# Antibody side chains at the surface of a PepSY domain-containing protein

The target is a PepSY domain-containing protein from Phyllobacterium.

Target sequence: MTRNTMQTAPADLQLACSSAAATKFGGDHASALPVSSAAVDGGKYQIILEAKGQRSTCLIDQAGTVLSLEKV

Starting antibody Fv, numbered sequentially along each chain: VH: EVQLVQSGPELKKPGASVKVSCKASGYSKTAPFLNWVRQAPGQGLEWMGWIYIEYRLITYADDFKGRFVFSLDTSVSTAYLQISSLKAEDTAVYYCERNYSVDNWGQGTLVTVSS VL: DIQVTQSPSSLSASVGDRVTITCITSTDIGEHLNWYQQKPGKVPKLLISGASKLQPGVPSRFSGSGSGTDFTLTISSLQPEDVATYYCLQYKDIPRTFGQGTKVEIK

Computed backbone of the complex, before any changes:
Amino acid sequence: MTRNTMQTAPADLQLACSSAAATKFGGDHASALPVSSAAVDGGKYQIILEAKGQRSTCLIDQAGTVLSLEKV
Amino acid sequence: EVQLVQSGPELKKPGASVKVSCKASGYSKTAPFLNWVRQAPGQGLEWMGWIYIEYRLITYADDFKGRFVFSLDTSVSTAYLQISSLKAEDTAVYYCERNYSVDNWGQGTLVTVSS
Amino acid sequence: DIQVTQSPSSLSASVGDRVTITCITSTDIGEHLNWYQQKPGKVPKLLISGASKLQPGVPSRFSGSGSGTDFTLTISSLQPEDVATYYCLQYKDIPRTFGQGTKVEIK
């Protein structure tokens, strides 16, 4: 099984995505939980968040800028 | 490019408070994170925590929960570090830092706590 | 907290020498490690991000390598202006943690 530690976003970027989701969709950042993360092209991360059965996709760069955030 | 300009050096007695400012200047884009880093005389760098500027989320390293308070005034693009109940071991240079497109450090603020 | 052990704590070398500084982390951090240079009396400067990405304006004699738990900063030919203390920083997890620093001097 290939270890995917390089695929996993740093914890502060995961927290940034949760905070962005709380701002955009309402709620507390602690309730929008990262359920997966993956490195994508251009040194970015795609993070899937889940809050109360709703999923969203956060695209974030290494500096912490949220590039997109959309409900699935 | 953005420059970080910090307030000047402070000389304080034990038990006093200090408030260090860190103002962004130059090009106006806001970085997502602003870090605070401490360096005691002759010692290494120590991460104190950060402010996620846009969403106002503050995180402290464990050793800095309590007497150390970060705050942000977005109307003047200025972050603050307040240290209450100052102790001699708080003597250090305090840096603000952010990494946006290019790594930026403030020039540092020396806080000296001496009786 | 992720412990970061930097070695050596200091070294003294001649101009032109190859210098190697290591950081070892207590857990696997992928490539989430930065290297900083702090010249005497100056603010720190980012040299290398993501274990191996050389920052703009940094001389090519500097290189970084490693992933997982073992990381290396190399200066291929030490120059007088490289006298500084070097720090690694892990940013995989919160809190971010610096290594203790390596002071580099010229003999």

Nothing here rests on measurement; every structure and every effect on binding is predicted.

## Step 1: Light-chain positions 32 and 93

If the light chain receives H to L at position 32 and D to N at position 93, the binder is predicted to bind worse. H32, in CDR-L1, hydrogen-bonds to the backbone of target T8 and rests against target P10, while D93 only grazes target A11. The variant cannot be placed reliably. Leucine's side chain cannot hydrogen-bond, a plausible cost, though the swaps are not separated.

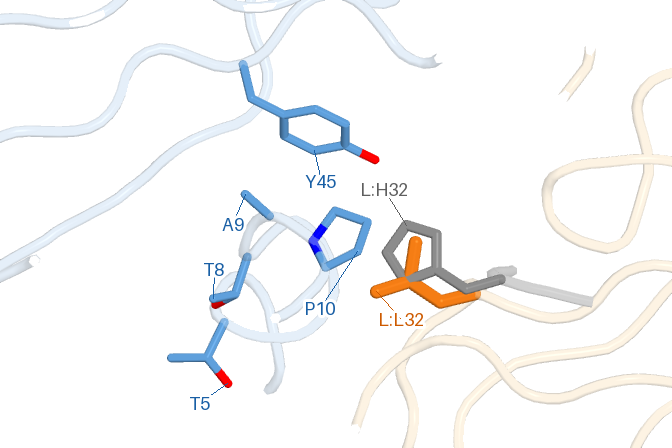
Light-chain H to L at position 32 near target T8 and P10, with the old side chain gray, the new one orange and target residues blue. Throughout, dashed lines are the polar contacts of just the one model drawn; the text goes by what most predictions agree on, which may be fewer bonds.

## Step 2: Heavy-chain position 100

Once Y to R at heavy-chain position 100 is introduced, the predicted interaction stays about the same. This CDR-H3 tyrosine skims target A63 and T65. Arginine forms a salt bridge with target D12, hydrogen-bonds to target Q62 and lies against target L13 and A63. The cost of desolvating its charge may cancel these gains. The starting design remains the incumbent, our best so far.

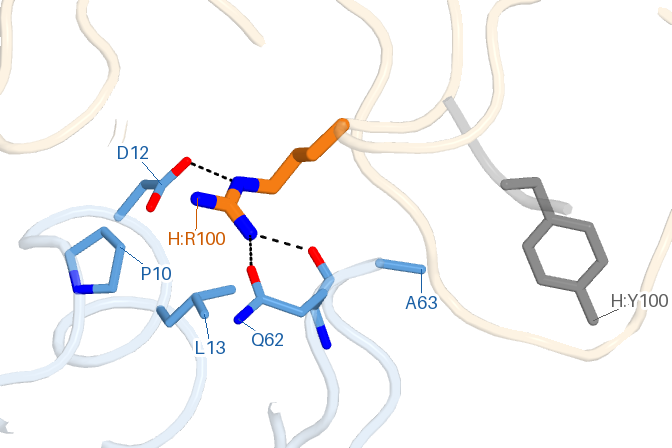
Heavy-chain Y to R at position 100 near target D12, L13 and Q62, with the old binder laid onto the new pose.

## Step 3: Light-chain position 96

The binder with R to Y at light-chain position 96 is a weaker predicted hit than the incumbent. R96, in CDR-L3, forms a salt bridge with target D12, and the tyrosine variant finds no dependable binding geometry. This helix aspartate probably needs a positive partner.

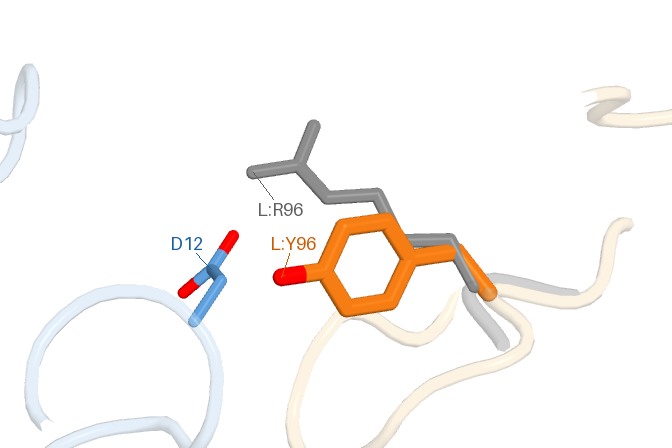
Light-chain R to Y at position 96 beside target D12, with the variant laid onto the earlier pose.

## Step 4: Light-chain positions 92 and 93

For predicted binding, combining light-chain K to W at position 92 and D to S at position 93 is detrimental. K92 bonds backbone to backbone with target A11, which D93 just brushes. The variant's placement is uncertain. Tryptophan retains the same backbone groups, so the old contacts offer no clear explanation.

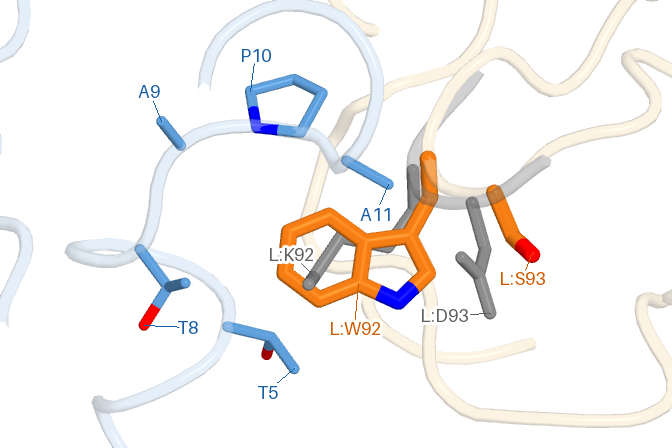
Light-chain K to W at position 92 and D to S at position 93, near target P10 and A11.

## Step 5: Heavy-chain position 55

Our calculations indicate that Y to R at heavy-chain position 55 disfavors complex formation. The CDR-H2 tyrosine covers S19, A20 and T23 on the target helix, whereas the arginine variant has no trustworthy pose. These small, uncharged residues likely suit a flat ring better than a flexible cation.

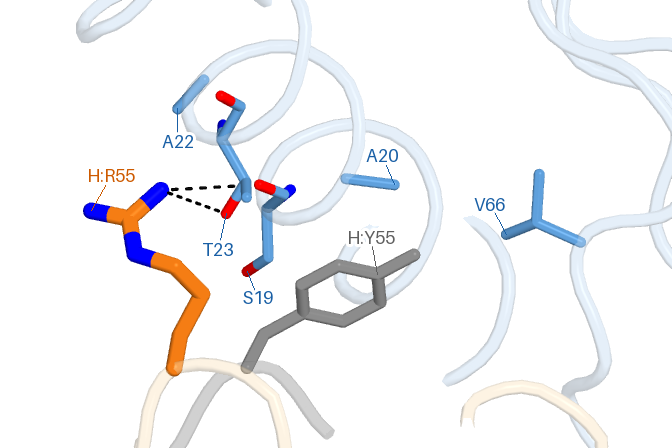
Heavy-chain Y to R at position 55 near target S19, A20 and T23.

## Step 6: Light-chain position 30

If G to Q at light-chain position 30 is made, the binder is expected to bind better. Glycine hardly reaches target T5 and M6. Glutamine lies along target Q7 and hydrogen-bonds to both the backbone and side chain of target T8, while light-chain H32 gains contact with target Y45. An amide that donates and accepts hydrogen bonds seems well matched to this polar loop. This variant becomes the incumbent.

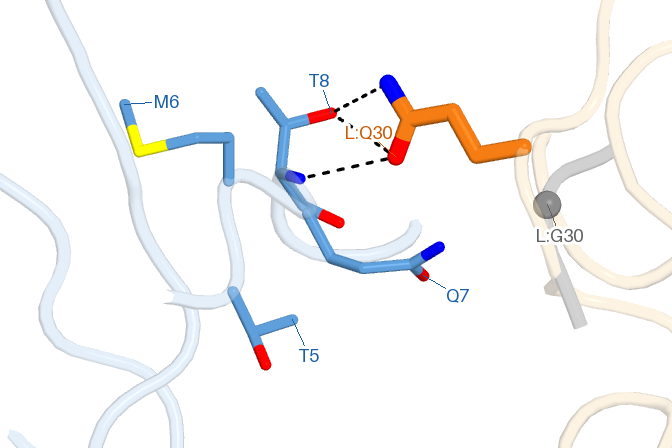
Light-chain G to Q at position 30 beside target Q7 and T8.

## Step 7: Heavy-chain position 52 and light-chain position 30

Once heavy-chain Y to R at position 52 and light-chain Q to D at position 30 are introduced, the modelled interaction weakens sharply. Y52 sits against target A16 and hydrogen-bonds to the backbone of target G64, while Q30 holds target T8. No reliable complex emerges. Losing the ring could be responsible, as could shortening the amide to an acid. The incumbent keeps Y52 and Q30.

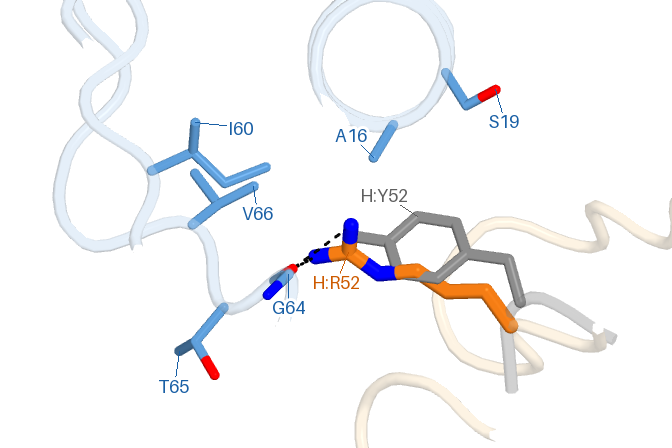
Heavy-chain Y to R at position 52 near target A16 and G64.

## Step 8: Heavy-chain positions 31 and 33

The binder with heavy-chain A to Y at position 31 and F to R at position 33 is a predicted hit comparable to the incumbent. In CDR-H1, A31 grazes target T65, and tyrosine finds no lasting contact. F33 nestles among target L13, A16, A63 and G64; arginine trades this for a salt bridge with target D12. With neighboring contacts also shifting, gains and losses appear to balance. Neither swap is kept.

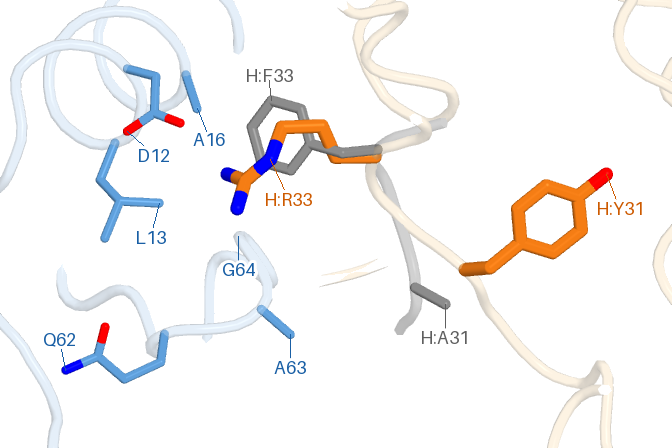
Heavy-chain A to Y at position 31 and F to R at position 33, near target D12, L13 and A16.

## Step 9: Heavy-chain position 57 and light-chain position 96

For predicted binding, heavy-chain L to Y at position 57 with light-chain R to K at position 96 is roughly neutral. Position 57 exchanges contact with target L15 for target H29. Lysine preserves the salt bridge to target D12, suggesting that charge matters more here than arginine's particular shape. The incumbent stands.

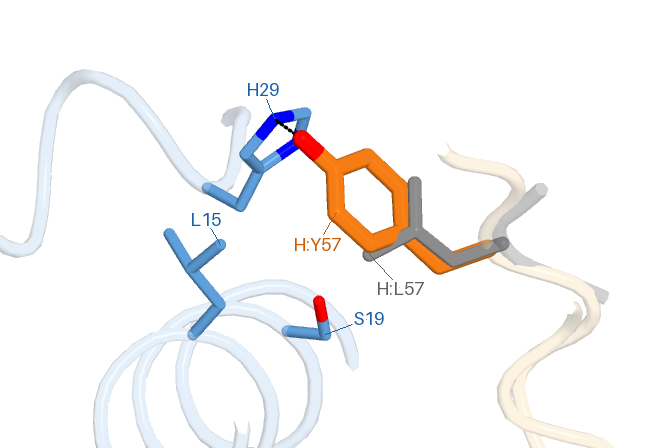
Heavy-chain L to Y at position 57 near target L15 and H29.

## Step 10: Heavy-chain position 52 and light-chain position 94

Our calculations indicate that heavy-chain Y to K at position 52 with light-chain I to K at position 94 strongly disfavors complex formation. Y52 spans target A16 and G64, and I94 leans on target A11 and D12. The variant has no credible placement. Both swaps put charge where a largely nonpolar side chain fitted, and either may be costly.

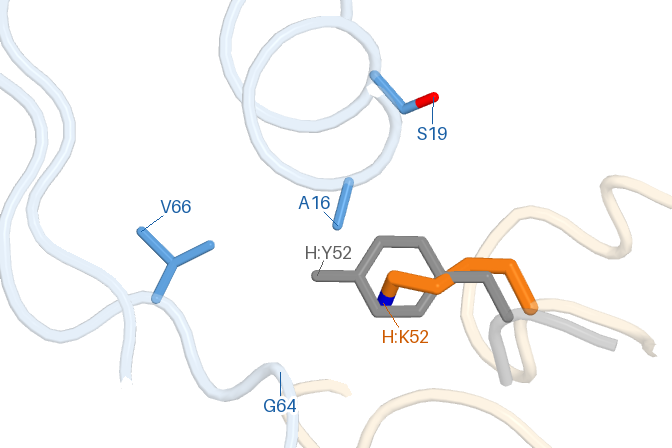
Heavy-chain Y to K at position 52 near target A16 and G64.

## Step 11: Light-chain positions 31 and 32

If the light chain takes E to N at position 31 and H to Y at position 32, predicted binding improves. N31 keeps the glutamate's hydrogen bond to target Q7, with less surface contact. Y32 preserves histidine's bond to the target T8 backbone and its contacts with target P10 and Y45, adding hydrogen bonds to target Q7 and Y45. A longer polar ring plausibly ties the target's loop and strand together, although the credit belongs to the pair. Both swaps enter the incumbent.

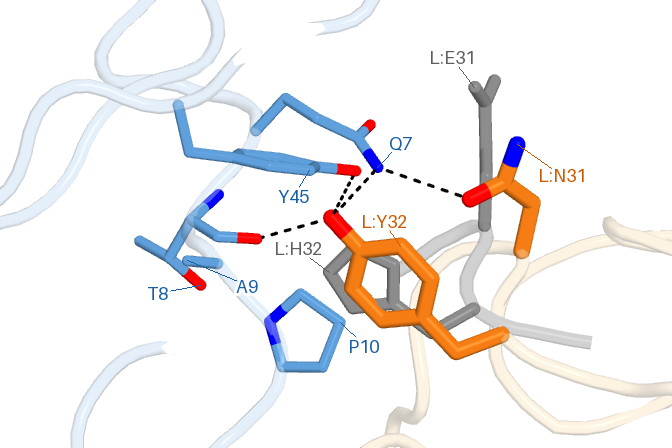
Light-chain E to N at position 31 and H to Y at position 32, near target Q7, T8, P10 and Y45.

## Step 12: Light-chain position 92

Once K to F at light-chain position 92 is introduced, the computed interaction weakens. The backbone hydrogen bond to target A11 survives, so the contacts leave the loss unexplained. Together with step 4, this suggests that aromatic side chains fit poorly here.

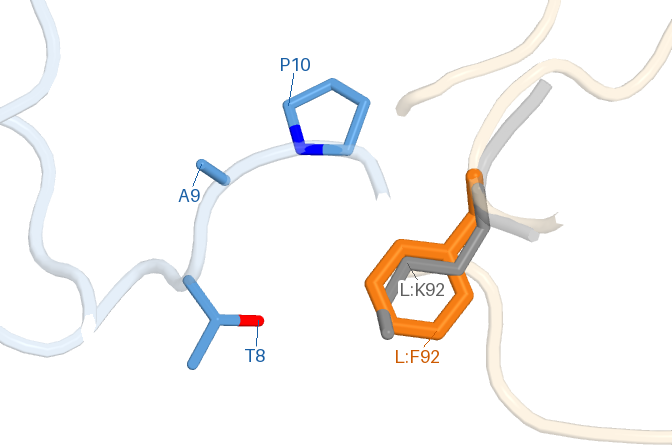
Light-chain K to F at position 92 near target T8, A9 and P10.

## Step 13: Light-chain position 94

The binder with I to L at light-chain position 94 is a stronger predicted hit than the incumbent, and replaces it. Isoleucine touches target A11 and D12, whereas leucine rests only on D12. The contacts do not explain the gain; moving the branch point away from the backbone may ease the fit.

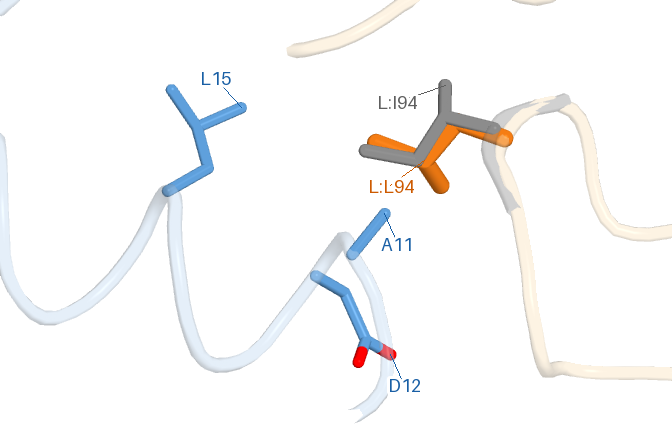
Light-chain I to L at position 94 near target A11, D12 and L15.

## Step 14: Heavy-chain position 100 and light-chain position 92

For predicted binding, heavy-chain Y to R at position 100 with light-chain K to F at position 92 is highly detrimental. Arginine again reaches target D12, L13, Q62 and A63, and F92 keeps the backbone bond to target A11. However, heavy-chain L57 loses target S19 and light-chain Y91 loses target P10. The loss exceeds what either swap showed alone in earlier designs, perhaps because the interface shifts.

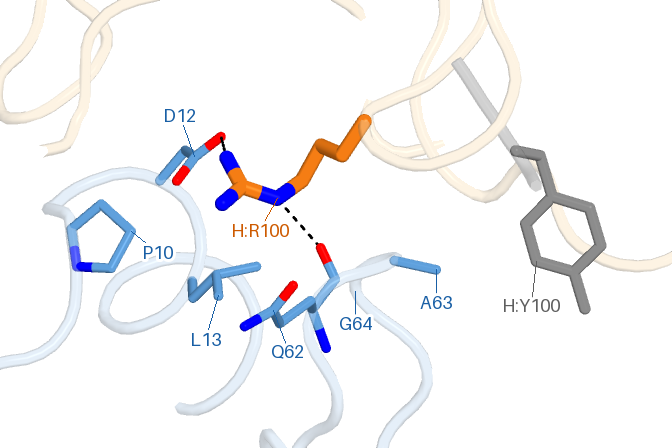
Heavy-chain Y to R at position 100 near target D12, Q62 and A63, with the old binder laid onto the new pose.

## Step 15: Light-chain positions 92 and 96

Our calculations indicate that light-chain K to F at position 92 with R to Y at position 96 greatly disfavors complex formation. The incumbent engages target A11 and D12 through these positions, but the variant cannot be positioned with confidence. Each swap has already cost something alone, and together they strip two positive charges from CDR-L3.

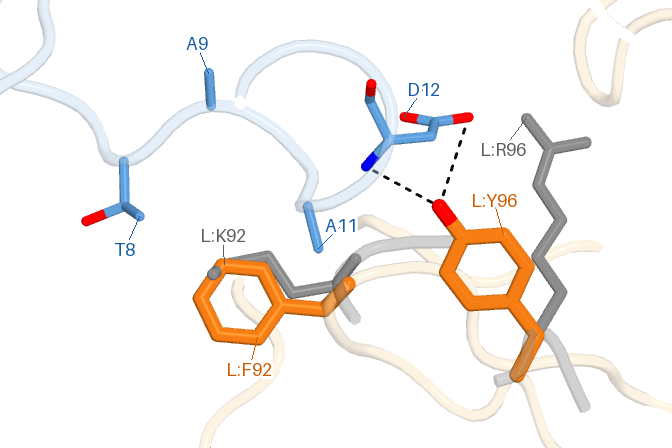
Light-chain K to F at position 92 and R to Y at position 96, near target A11 and D12.

## Step 16: Light-chain position 96

If R to Y at light-chain position 96 is made alone in this incumbent, the binder is predicted to bind far worse. Tyrosine now touches and hydrogen-bonds to target D12, but the salt bridge is gone. A neutral hydroxyl appears to be a poor substitute for a cation.

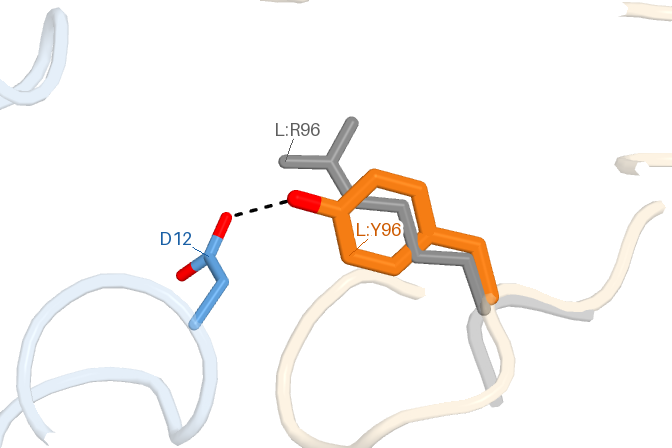
Light-chain R to Y at position 96 beside target D12.

## The resulting design

The best design comes from step 13. It has a confidently modelled interface and is predicted to bind far better than the start. All its swaps are in the light chain: G to Q at position 30, E to N at position 31, H to Y at position 32 and I to L at position 94.

Final sequence: VH: EVQLVQSGPELKKPGASVKVSCKASGYSKTAPFLNWVRQAPGQGLEWMGWIYIEYRLITYADDFKGRFVFSLDTSVSTAYLQISSLKAEDTAVYYCERNYSVDNWGQGTLVTVSS VL: DIQVTQSPSSLSASVGDRVTITCITSTDIQNYLNWYQQKPGKVPKLLISGASKLQPGVPSRFSGSGSGTDFTLTISSLQPEDVATYYCLQYKDLPRTFGQGTKVEIK

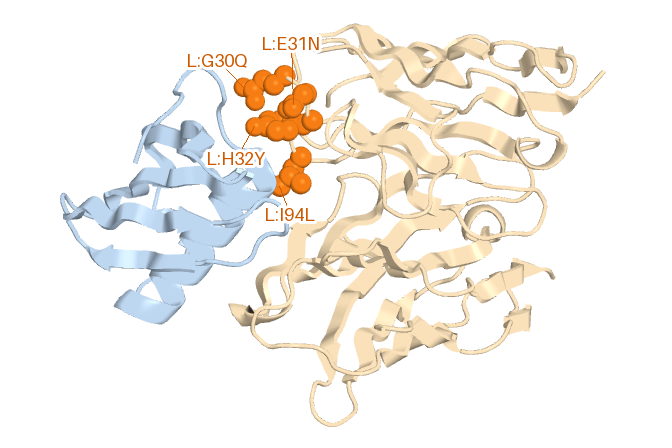
The final complex, with the target pale blue, the binder pale orange and side chains that differ from the start as orange spheres.

## What this target wants

The predictions favor a positive charge at light-chain position 96 facing target D12, with leucine alongside at position 94. Arginine serves, and lysine appears tolerated. Offering D12 further cations from heavy-chain positions 33 or 100 brings no predicted gain.

Against the target's Q7 to P10 loop and nearby Y45, they favor neutral hydrogen-bonding side chains: light-chain Q30 and the N31 and Y32 pair. Light-chain position 92 holds target A11 through its backbone, yet does better with lysine than with the aromatics tried.

Along the target helix from D12 to T23, they favor retaining the heavy chain's aromatic and nonpolar surface of F33, W50, Y52, Y55 and L57, with Y52 also bonding to the target G64 backbone. They disfavor arginine at heavy-chain position 55 and tyrosine at light-chain position 96. Cations at heavy-chain position 52 also look worth avoiding, though they were tested only alongside other swaps.